Reshaping a minibinder against a DUF4367 domain

The surface this binder covers is made of several loops and the strands beside them, where leucine, proline and aromatic side chains mix with exposed backbone and a few positive charges. It belongs to a DUF4367 domain-containing protein from Eubacteriales. The structures are predictions, and every binding outcome is computed from them rather than measured.

Target sequence: MVLMTTLSLPIALAQQGTAIGLPSPIFEATAEEAAKASGTFGAKLPEGAMDISYSYIKGKDRPVIFQVIFTWEEAKCSIRVFKGTQIEDLSGMFYPWAYDEEITIGVYPSHVMYNEGEVGVVIWYDEHNELVYNASIEGDVTLEKLMDLAIVNTK

Starting binder, 91 residues in four helices: QFAFDLEYQLDVAEDQVEKAKDKEEVEEIFENLLEFIVDVLKDKGNDKLLEKLQKIFEKAEEKFLEKAKDKEEAVKRVEELIKEVFKKLKR

Predicted starting complex, target first:
């Protein structure tokens, strides 16, 4: 077999978002199982959240991440929560951001990054509990929607 | 999915290499990881990250065509790929 072009995405890749032949770092779970695995309290969801699924994401020498994925305001959203001591981006989103600001939400140091109408992330740090939150929206994102996800989880 | 867990997947690959029985298993892990990283970058359209990783992928393809002599050499190739990808992700 000639291998010069075999590293382009072969048709044999059957599952999107995971590596064929490697275990997934993502473990489907109940909310309670994911909160326990991550050492967090999980996350609160906004009113009207649908298609809710929970998981935790586990690696090596990294925080275990609580994850909830849901549909809200006709956009695909996620909230990730993990132990930490500073703002940290573990959202898995690697975009050049048109809007990128450090702000304060309530009493929490925060970081908001988004391309309006396309994709966005808000990150905040709860110093008291040593928890870091990453909330993401794929779709019709606005600053207000990102802030709403944070506000639900800051009370 | 839209939000990929590339760093965590790289951790899984590193663990798998450490547990591999022989160089053939390590070479399979290397091939699968490279295909995964390429898939992630092409499907998400992040042109800047794609450019950052392009040379890493070109080097990895060259090394993939060159069969490892033993397990230790194969492990070094996977660790090298992982290290270079982490280096680019930290920015």
């Amino acid at each position: 077999m000639v291998l010069m072009t075999t590293l382009s995405l072969p048709i044999a890749l059957a599952q999107q978002g995971t590596a064929i032949g490697l275990p997934s770092p993502i473990f489907e779970a109940t909310a309670e199982e994911a909160a326990k695995a991550s050492g967090t309290f999980g996350a609160k969801l906004p009113e009207g959240a649908m298609d809710i699924s929970y998981s935790y994401i586990k690696g090596k020498d990294r925080p275990v991440i609580f994850q909830v994925i849901f549909t809200w305001e006709e956009a695909k959203c996620s909230i990730r929560v993990f132990k930490g001591t500073q703002i940290e981006d573990l959202s898995g989103m690697f975009y050049p951001w048109a809007y990128d600001e450090e702000i304060t939400i309530g009493v929490y140091p925060s970081h908001v990054m988004y391309n309006e109408g396309e994709v966005g992330v808000v990150i905040w740090y709860d110093e008291h509990n040593e928890l870091v939150y990453n909330a993401s929206i794929e779709g019709d994102v606005t600053l207000e929607k990102l802030m709403d996800l944070a506000i639900v989880n800051t009370k | 999915q839209f939000a990929f867990d590339l760093e965590y997947q790289l951790d899984v690959a590193e663990d798998q290499v450490e547990k591999a029985k022989d160089k053939e298993e390590v070479e399979e892990i290397f091939e699968n990881l490279l295909e995964f990283i390429v898939d992630v970058l092409k499907d998400k359209g992040n042109d800047k990250l794609l450019e950052k990783l392009q040379k890493i992928f070109e080097k990895a393809e060259e090394k993939f065509l060159e069969k490892a002599k033993d397990k230790e050499e194969a492990v070094k190739r996977v660790e090298e790929l992982i290290k270079e990808v982490f280096k680019k992700l930290k920015r």

Each step makes two swaps in the baseline, the best design so far. Swaps always refer to the binder.

With Y8W in helix 1 and F36E in helix 2, is predicted binding stronger or weaker? Far weaker. Y8 lies against target P25, I57 through G59, R62 and I65 and hydrogen-bonds to the P63 backbone, while F36 rests on target T18 and A19. The variant cannot be placed reliably, so its contacts are unknown. Either the larger ring or the new charge could be responsible.

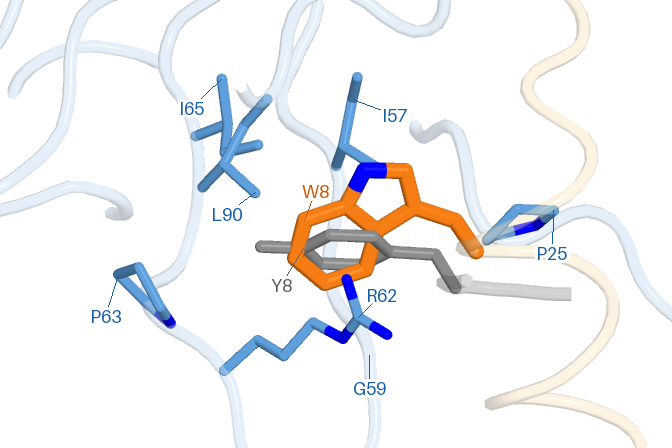
Y8W near target P25, I57, R62 and I65, with the old side chain gray, the new one orange and target residues blue. Each close-up shows one of several predicted models, with close polar atoms joined by dashes; the text counts only contacts that most of the models share.

Does predicted binding drop with E35K in helix 2 and F86V in helix 4? No, it holds steady. Position 35 trades target P10 for L13, and valine gives up the phenylalanine's contact with target R62. Neither original contact seems essential.

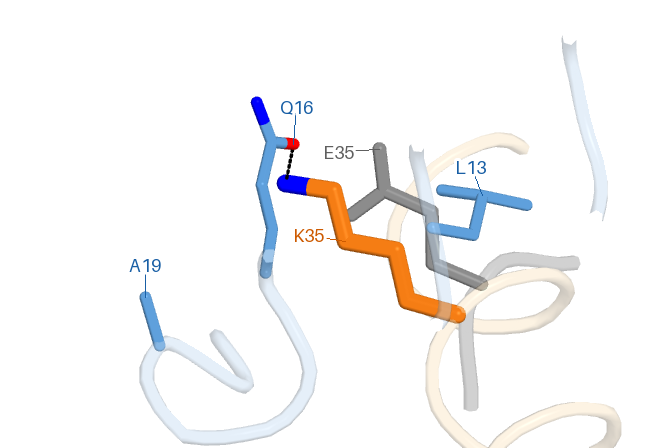
E35K near target L13, Q16 and A19, with the old binder laid onto the new pose.

What effect do E31K and K44Q, both in helix 2, have on predicted binding? A very favourable one. Position 31 makes no lasting contact either way. K44 only grazes target Y95, but Q44, in a shifted pose, lies along M93 through Y95 and hydrogen-bonds to the backbone of G92, F94 and Y95. An amide can both donate and accept hydrogen bonds, which suits an exposed loop and probably explains the gain. Both swaps enter the baseline.

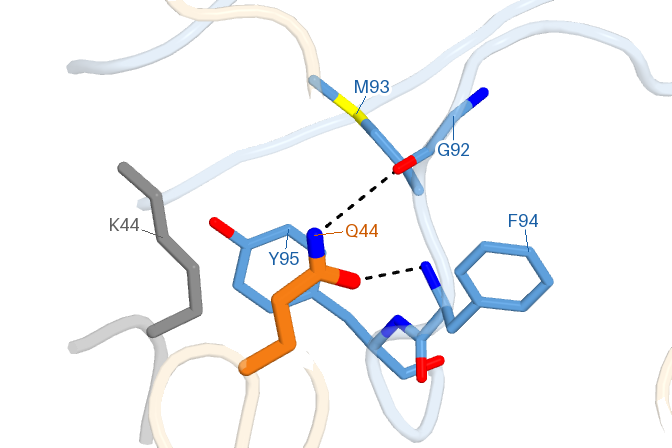
K44Q beside target G92, M93, F94 and Y95.

How do Q16S in helix 1 and Q44L alter the modelled interaction? They diminish it. Serine scarcely reaches target L22 and P23, which Q16 covers. Leucine still touches target F94 and Y95, but its side chain cannot hydrogen-bond. Both losses may count.

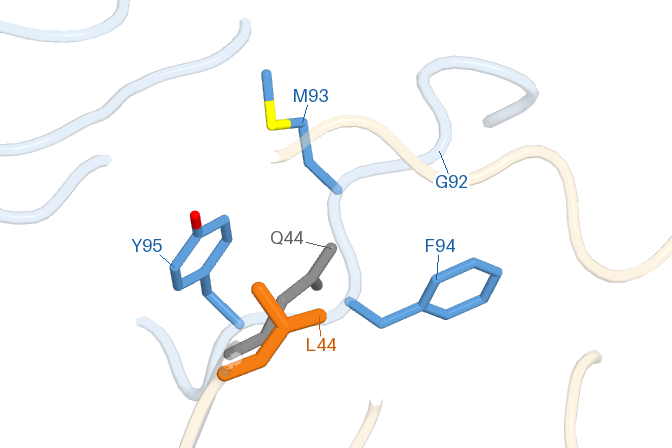
Q44L beside target G92 through Y95.

Is predicted binding impaired by D11I in helix 1 and L41M in helix 2? No, it is preserved. Isoleucine stays against target G59, K60 and R62 but loses the aspartate's salt bridge to R62 and hydrogen bond to the K60 backbone. Methionine, like leucine, meets target F94. Those polar bonds appear dispensable here, perhaps offset by new packing elsewhere.

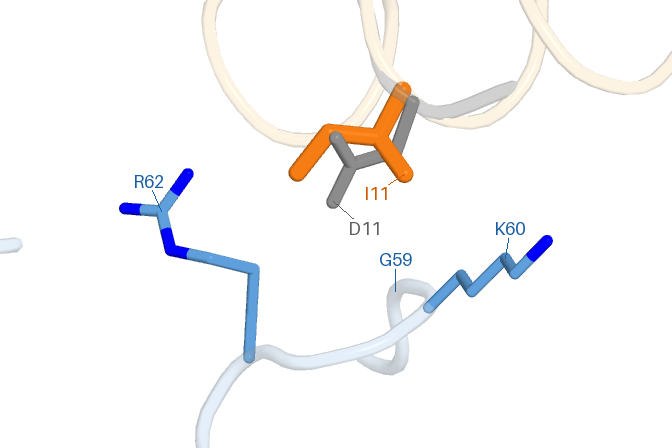
D11I beside target G59, K60 and R62.

Do D5F in the opening loop and E7R in helix 1 make predicted binding stronger or weaker? Much weaker. Phenylalanine exchanges a salt bridge with target R80 for packing on I65 and L90. Arginine, replacing a largely uninvolved glutamate, reaches target L90 and the D89 backbone. The pose moves, so the added bulk may displace a better arrangement.

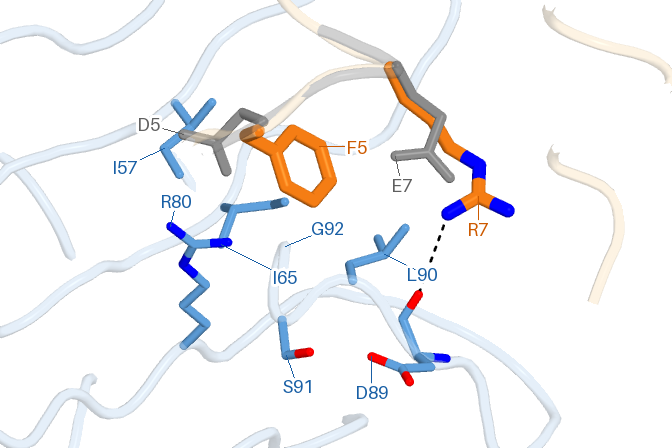
D5F and E7R among target I57, I65, R80, D89 and L90.

Does predicted binding fall with F2W, in the opening loop, and Q44L? Yes, steeply. Position 2 moves from target K76 to M93 as the binder shifts, and L44 retains only target F94. A second loss involving Q44L suggests that the glutamine's hydrogen bonds matter, though tryptophan may add to the damage.

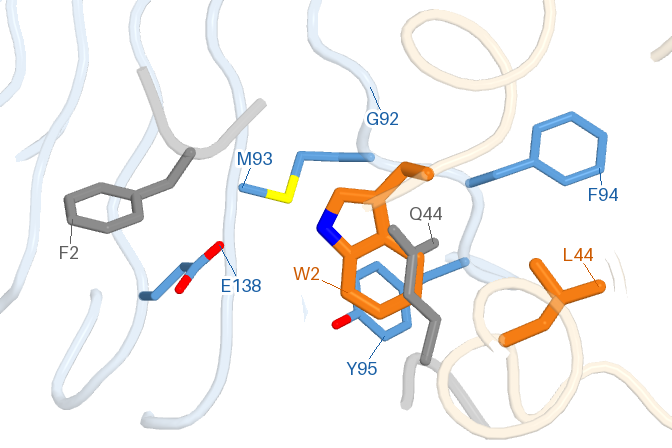
F2W and Q44L near target G92 through Y95 and E138, with the old binder laid onto the new pose.

What do E7H and D11N, both in helix 1, do to predicted binding? It suffers. Histidine gains contact with target L90 and F94, while asparagine keeps the packing of D11 without its polar bonds. Isoleucine shed those same bonds at no net cost, so their loss alone is an unconvincing explanation.

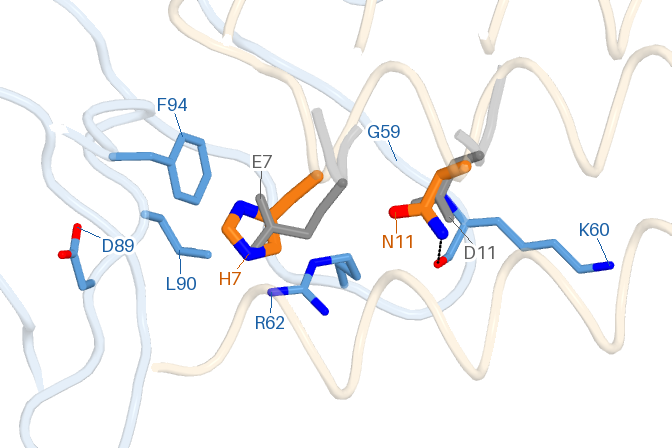
E7H and D11N near target K60, R62, L90 and F94.

How does the modelled interaction respond to F2L in the opening loop and D11W in helix 1? It is greatly diminished. Leucine keeps target K76 and adds S78. Tryptophan leaves target G59 and K60 for I57, I65 and L90, and the pose changes. It may be crowding the patch that binder Y8 uses.

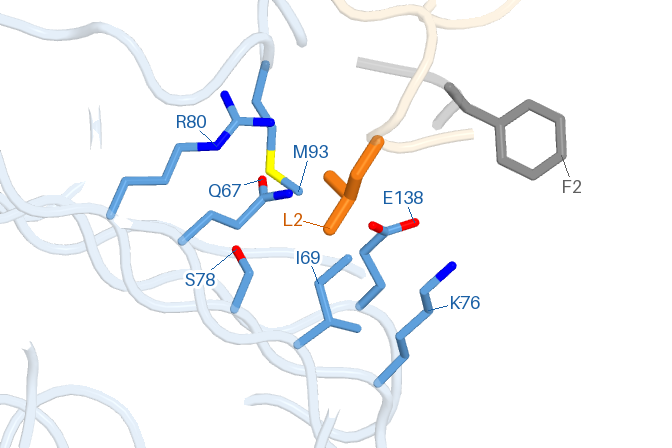
F2L near target I69, K76 and S78.

Is predicted binding impaired by Y8L in helix 1 and L33M in helix 2? Yes, it is. Leucine keeps only target I57 and R62 from the tyrosine's broad footprint and cannot bond to P63. Position 33 loses just a glancing contact with target L22, making the missing tyrosine the likelier cause.

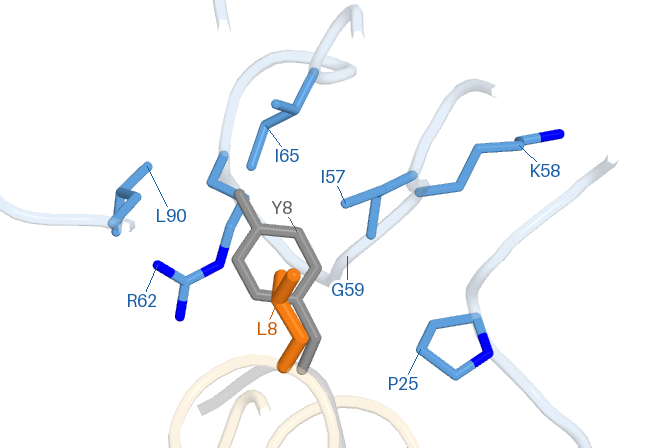
Y8L among target P25, I57, R62 and I65.

Is predicted binding stronger or weaker with F2N in the opening loop and F86E in helix 4? Stronger. Asparagine only brushes target K76, where phenylalanine packs, and glutamate turns a packing contact with target R62 into a salt bridge. Opposite charges suit each other, but neither swap is tested alone. Both join the baseline.

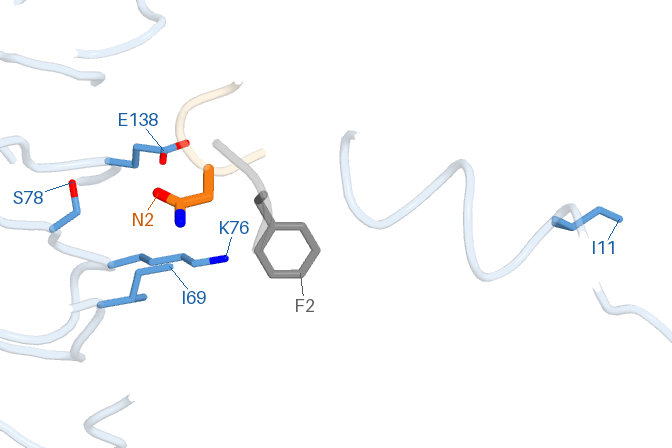
F2N near target I69, K76 and E138.

Does predicted binding drop with V12Y in helix 1 and F36S in helix 2? Yes, sharply. Valine sits against target P23 and P25, whereas tyrosine holds only P23 in an altered pose. Serine abandons the phenylalanine's contacts with target G17 through A19. Too much bulk at one site and too little at the other could both contribute.

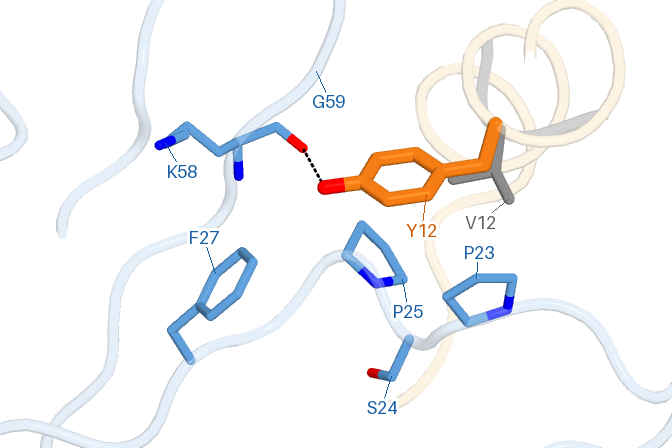
V12Y beside target P23, S24 and P25.

What effect do L49T in helix 3 and E86K in helix 4 have on predicted binding? A roughly neutral one. Threonine loses target F94, and lysine puts a positive charge beside target R62. New hydrogen bonds from binder N2 and F4 may compensate, but the result cautions against crediting the earlier gain to the E86 salt bridge.

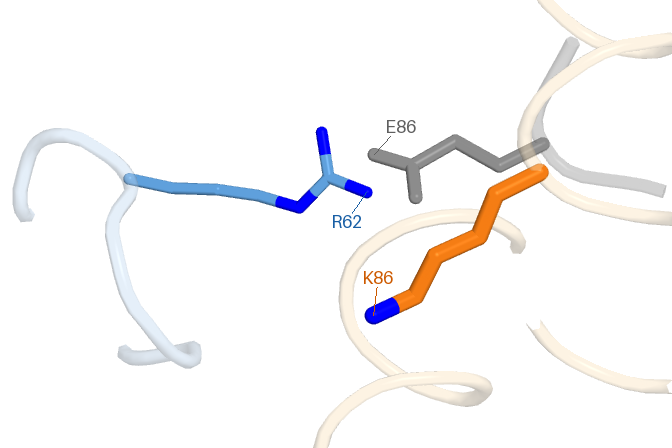
E86K beside target R62.

How do V12Y in helix 1 and L89E in helix 4 alter the modelled interaction? They weaken it severely. Tyrosine touches target P23 through P25, but the binder shifts and its Y8 loses P25. Glutamate all but leaves target F94, whose ring suits leucine better. Two large losses with V12Y suggest limited room there, although neither isolates it.

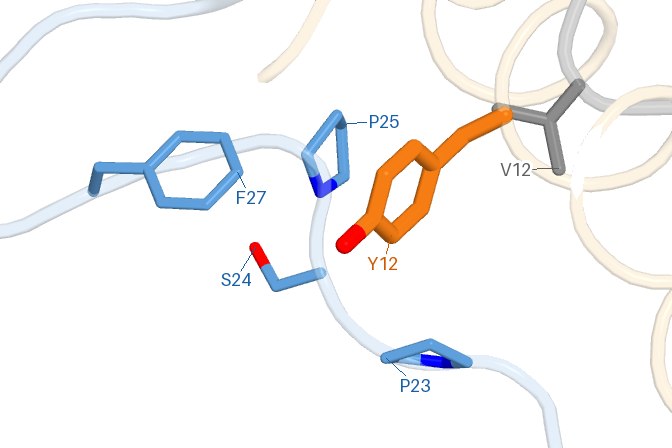
V12Y near target P23, S24, P25 and F27.

Is predicted binding impaired by D5S in the opening loop and Q54L in helix 3? Not at all; it is enhanced. Serine gives up the salt bridge to target R80 and the packing on I57, while position 54 stays clear of the target. In the shifted pose, binder F4 gains a backbone hydrogen bond with R80 and binder Q9 meets L22. A smaller residue may let the loop settle, though this is only an inference. Both swaps are kept.

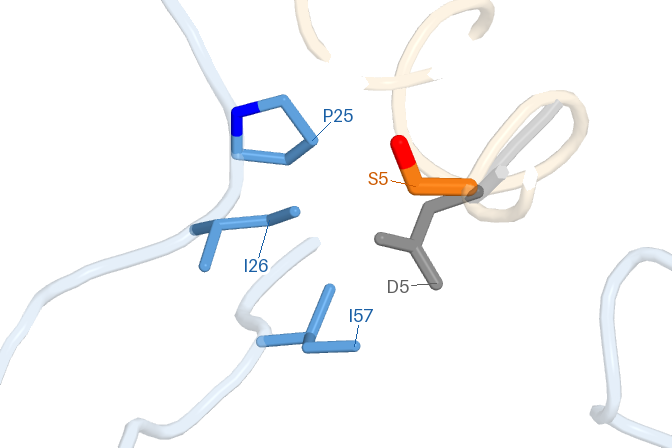
D5S near target P25, I26 and I57, with the old binder laid onto the new pose.

With F4Y in the opening loop and Q9D in helix 1, is predicted binding stronger or weaker? Neither; about equal. As the pose shifts, position 4 keeps its bond with target R80 but trades G92, M93, Y95 and E138 for A14 and G17. Position 9 exchanges target L22 and a hydrogen bond to P23 for P25 and one to T18. The trades seem to balance.

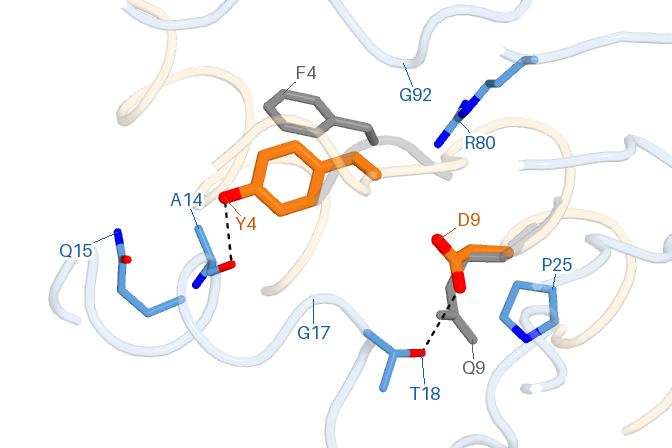
F4Y and Q9D near target A14, G17, T18, P25 and R80.

Does predicted binding drop with F36I in helix 2 and D47K in helix 3? Yes, heavily. Neither original residue holds the target steadily in this baseline, and the variant yields no reliable placement, so contacts do not explain it. Every pair that replaces F36 fares badly, hinting that it supports the binder's own shape.

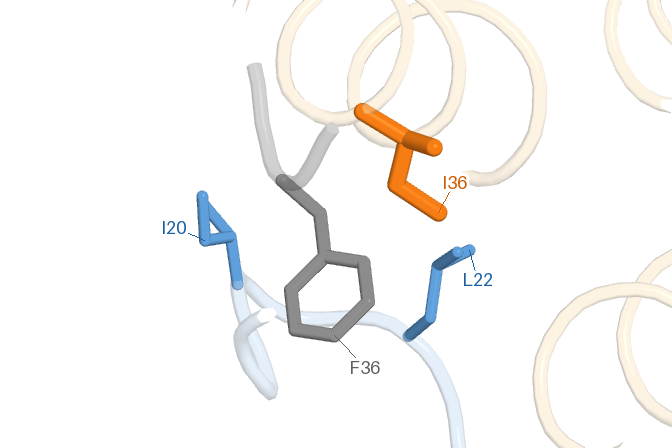
F36I near target I20 and L22.

The best design carries F2N, D5S, E31K, K44Q, Q54L and F86E. Its interface is confidently modelled, and it is predicted to bind far better than the start.

Final binder: QNAFSLEYQLDVAEDQVEKAKDKEEVEEIFKNLLEFIVDVLKDQGNDKLLEKLLKIFEKAEEKFLEKAKDKEEAVKRVEELIKEVEKKLKR

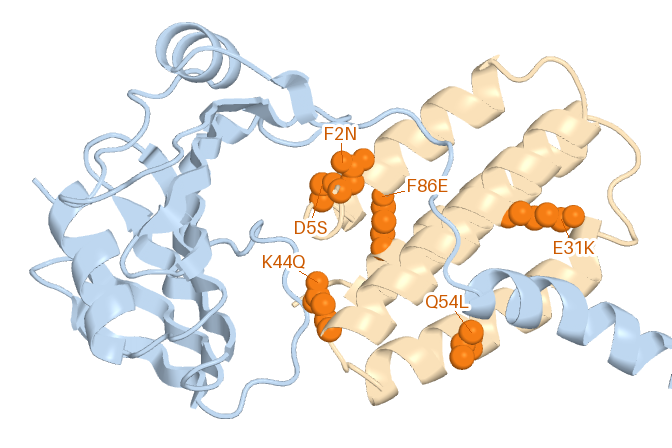
The final complex, with the target pale blue, the binder pale orange and side chains that differ from the start as orange spheres.

The predictions favor a binder that holds the target's loops from two directions. On one side, they favor glutamine at binder position 44 to bond with the backbone of target G92, F94 and Y95, with leucines at 41, 49 and 89 around target F94. On the other, they favor tyrosine at 8 across target P25, I57 and R62, and a compact valine at 12 against target P23 and P25. Small polar residues suit 2 and 5, phenylalanine is best retained at 36, and salt bridges from 11 and 86 to target R62 appear optional. With the caution that all swaps come in pairs, the predictions disfavor large aromatics at 5, 11 and 12, leucine at 8 or 44, and glutamate at 89.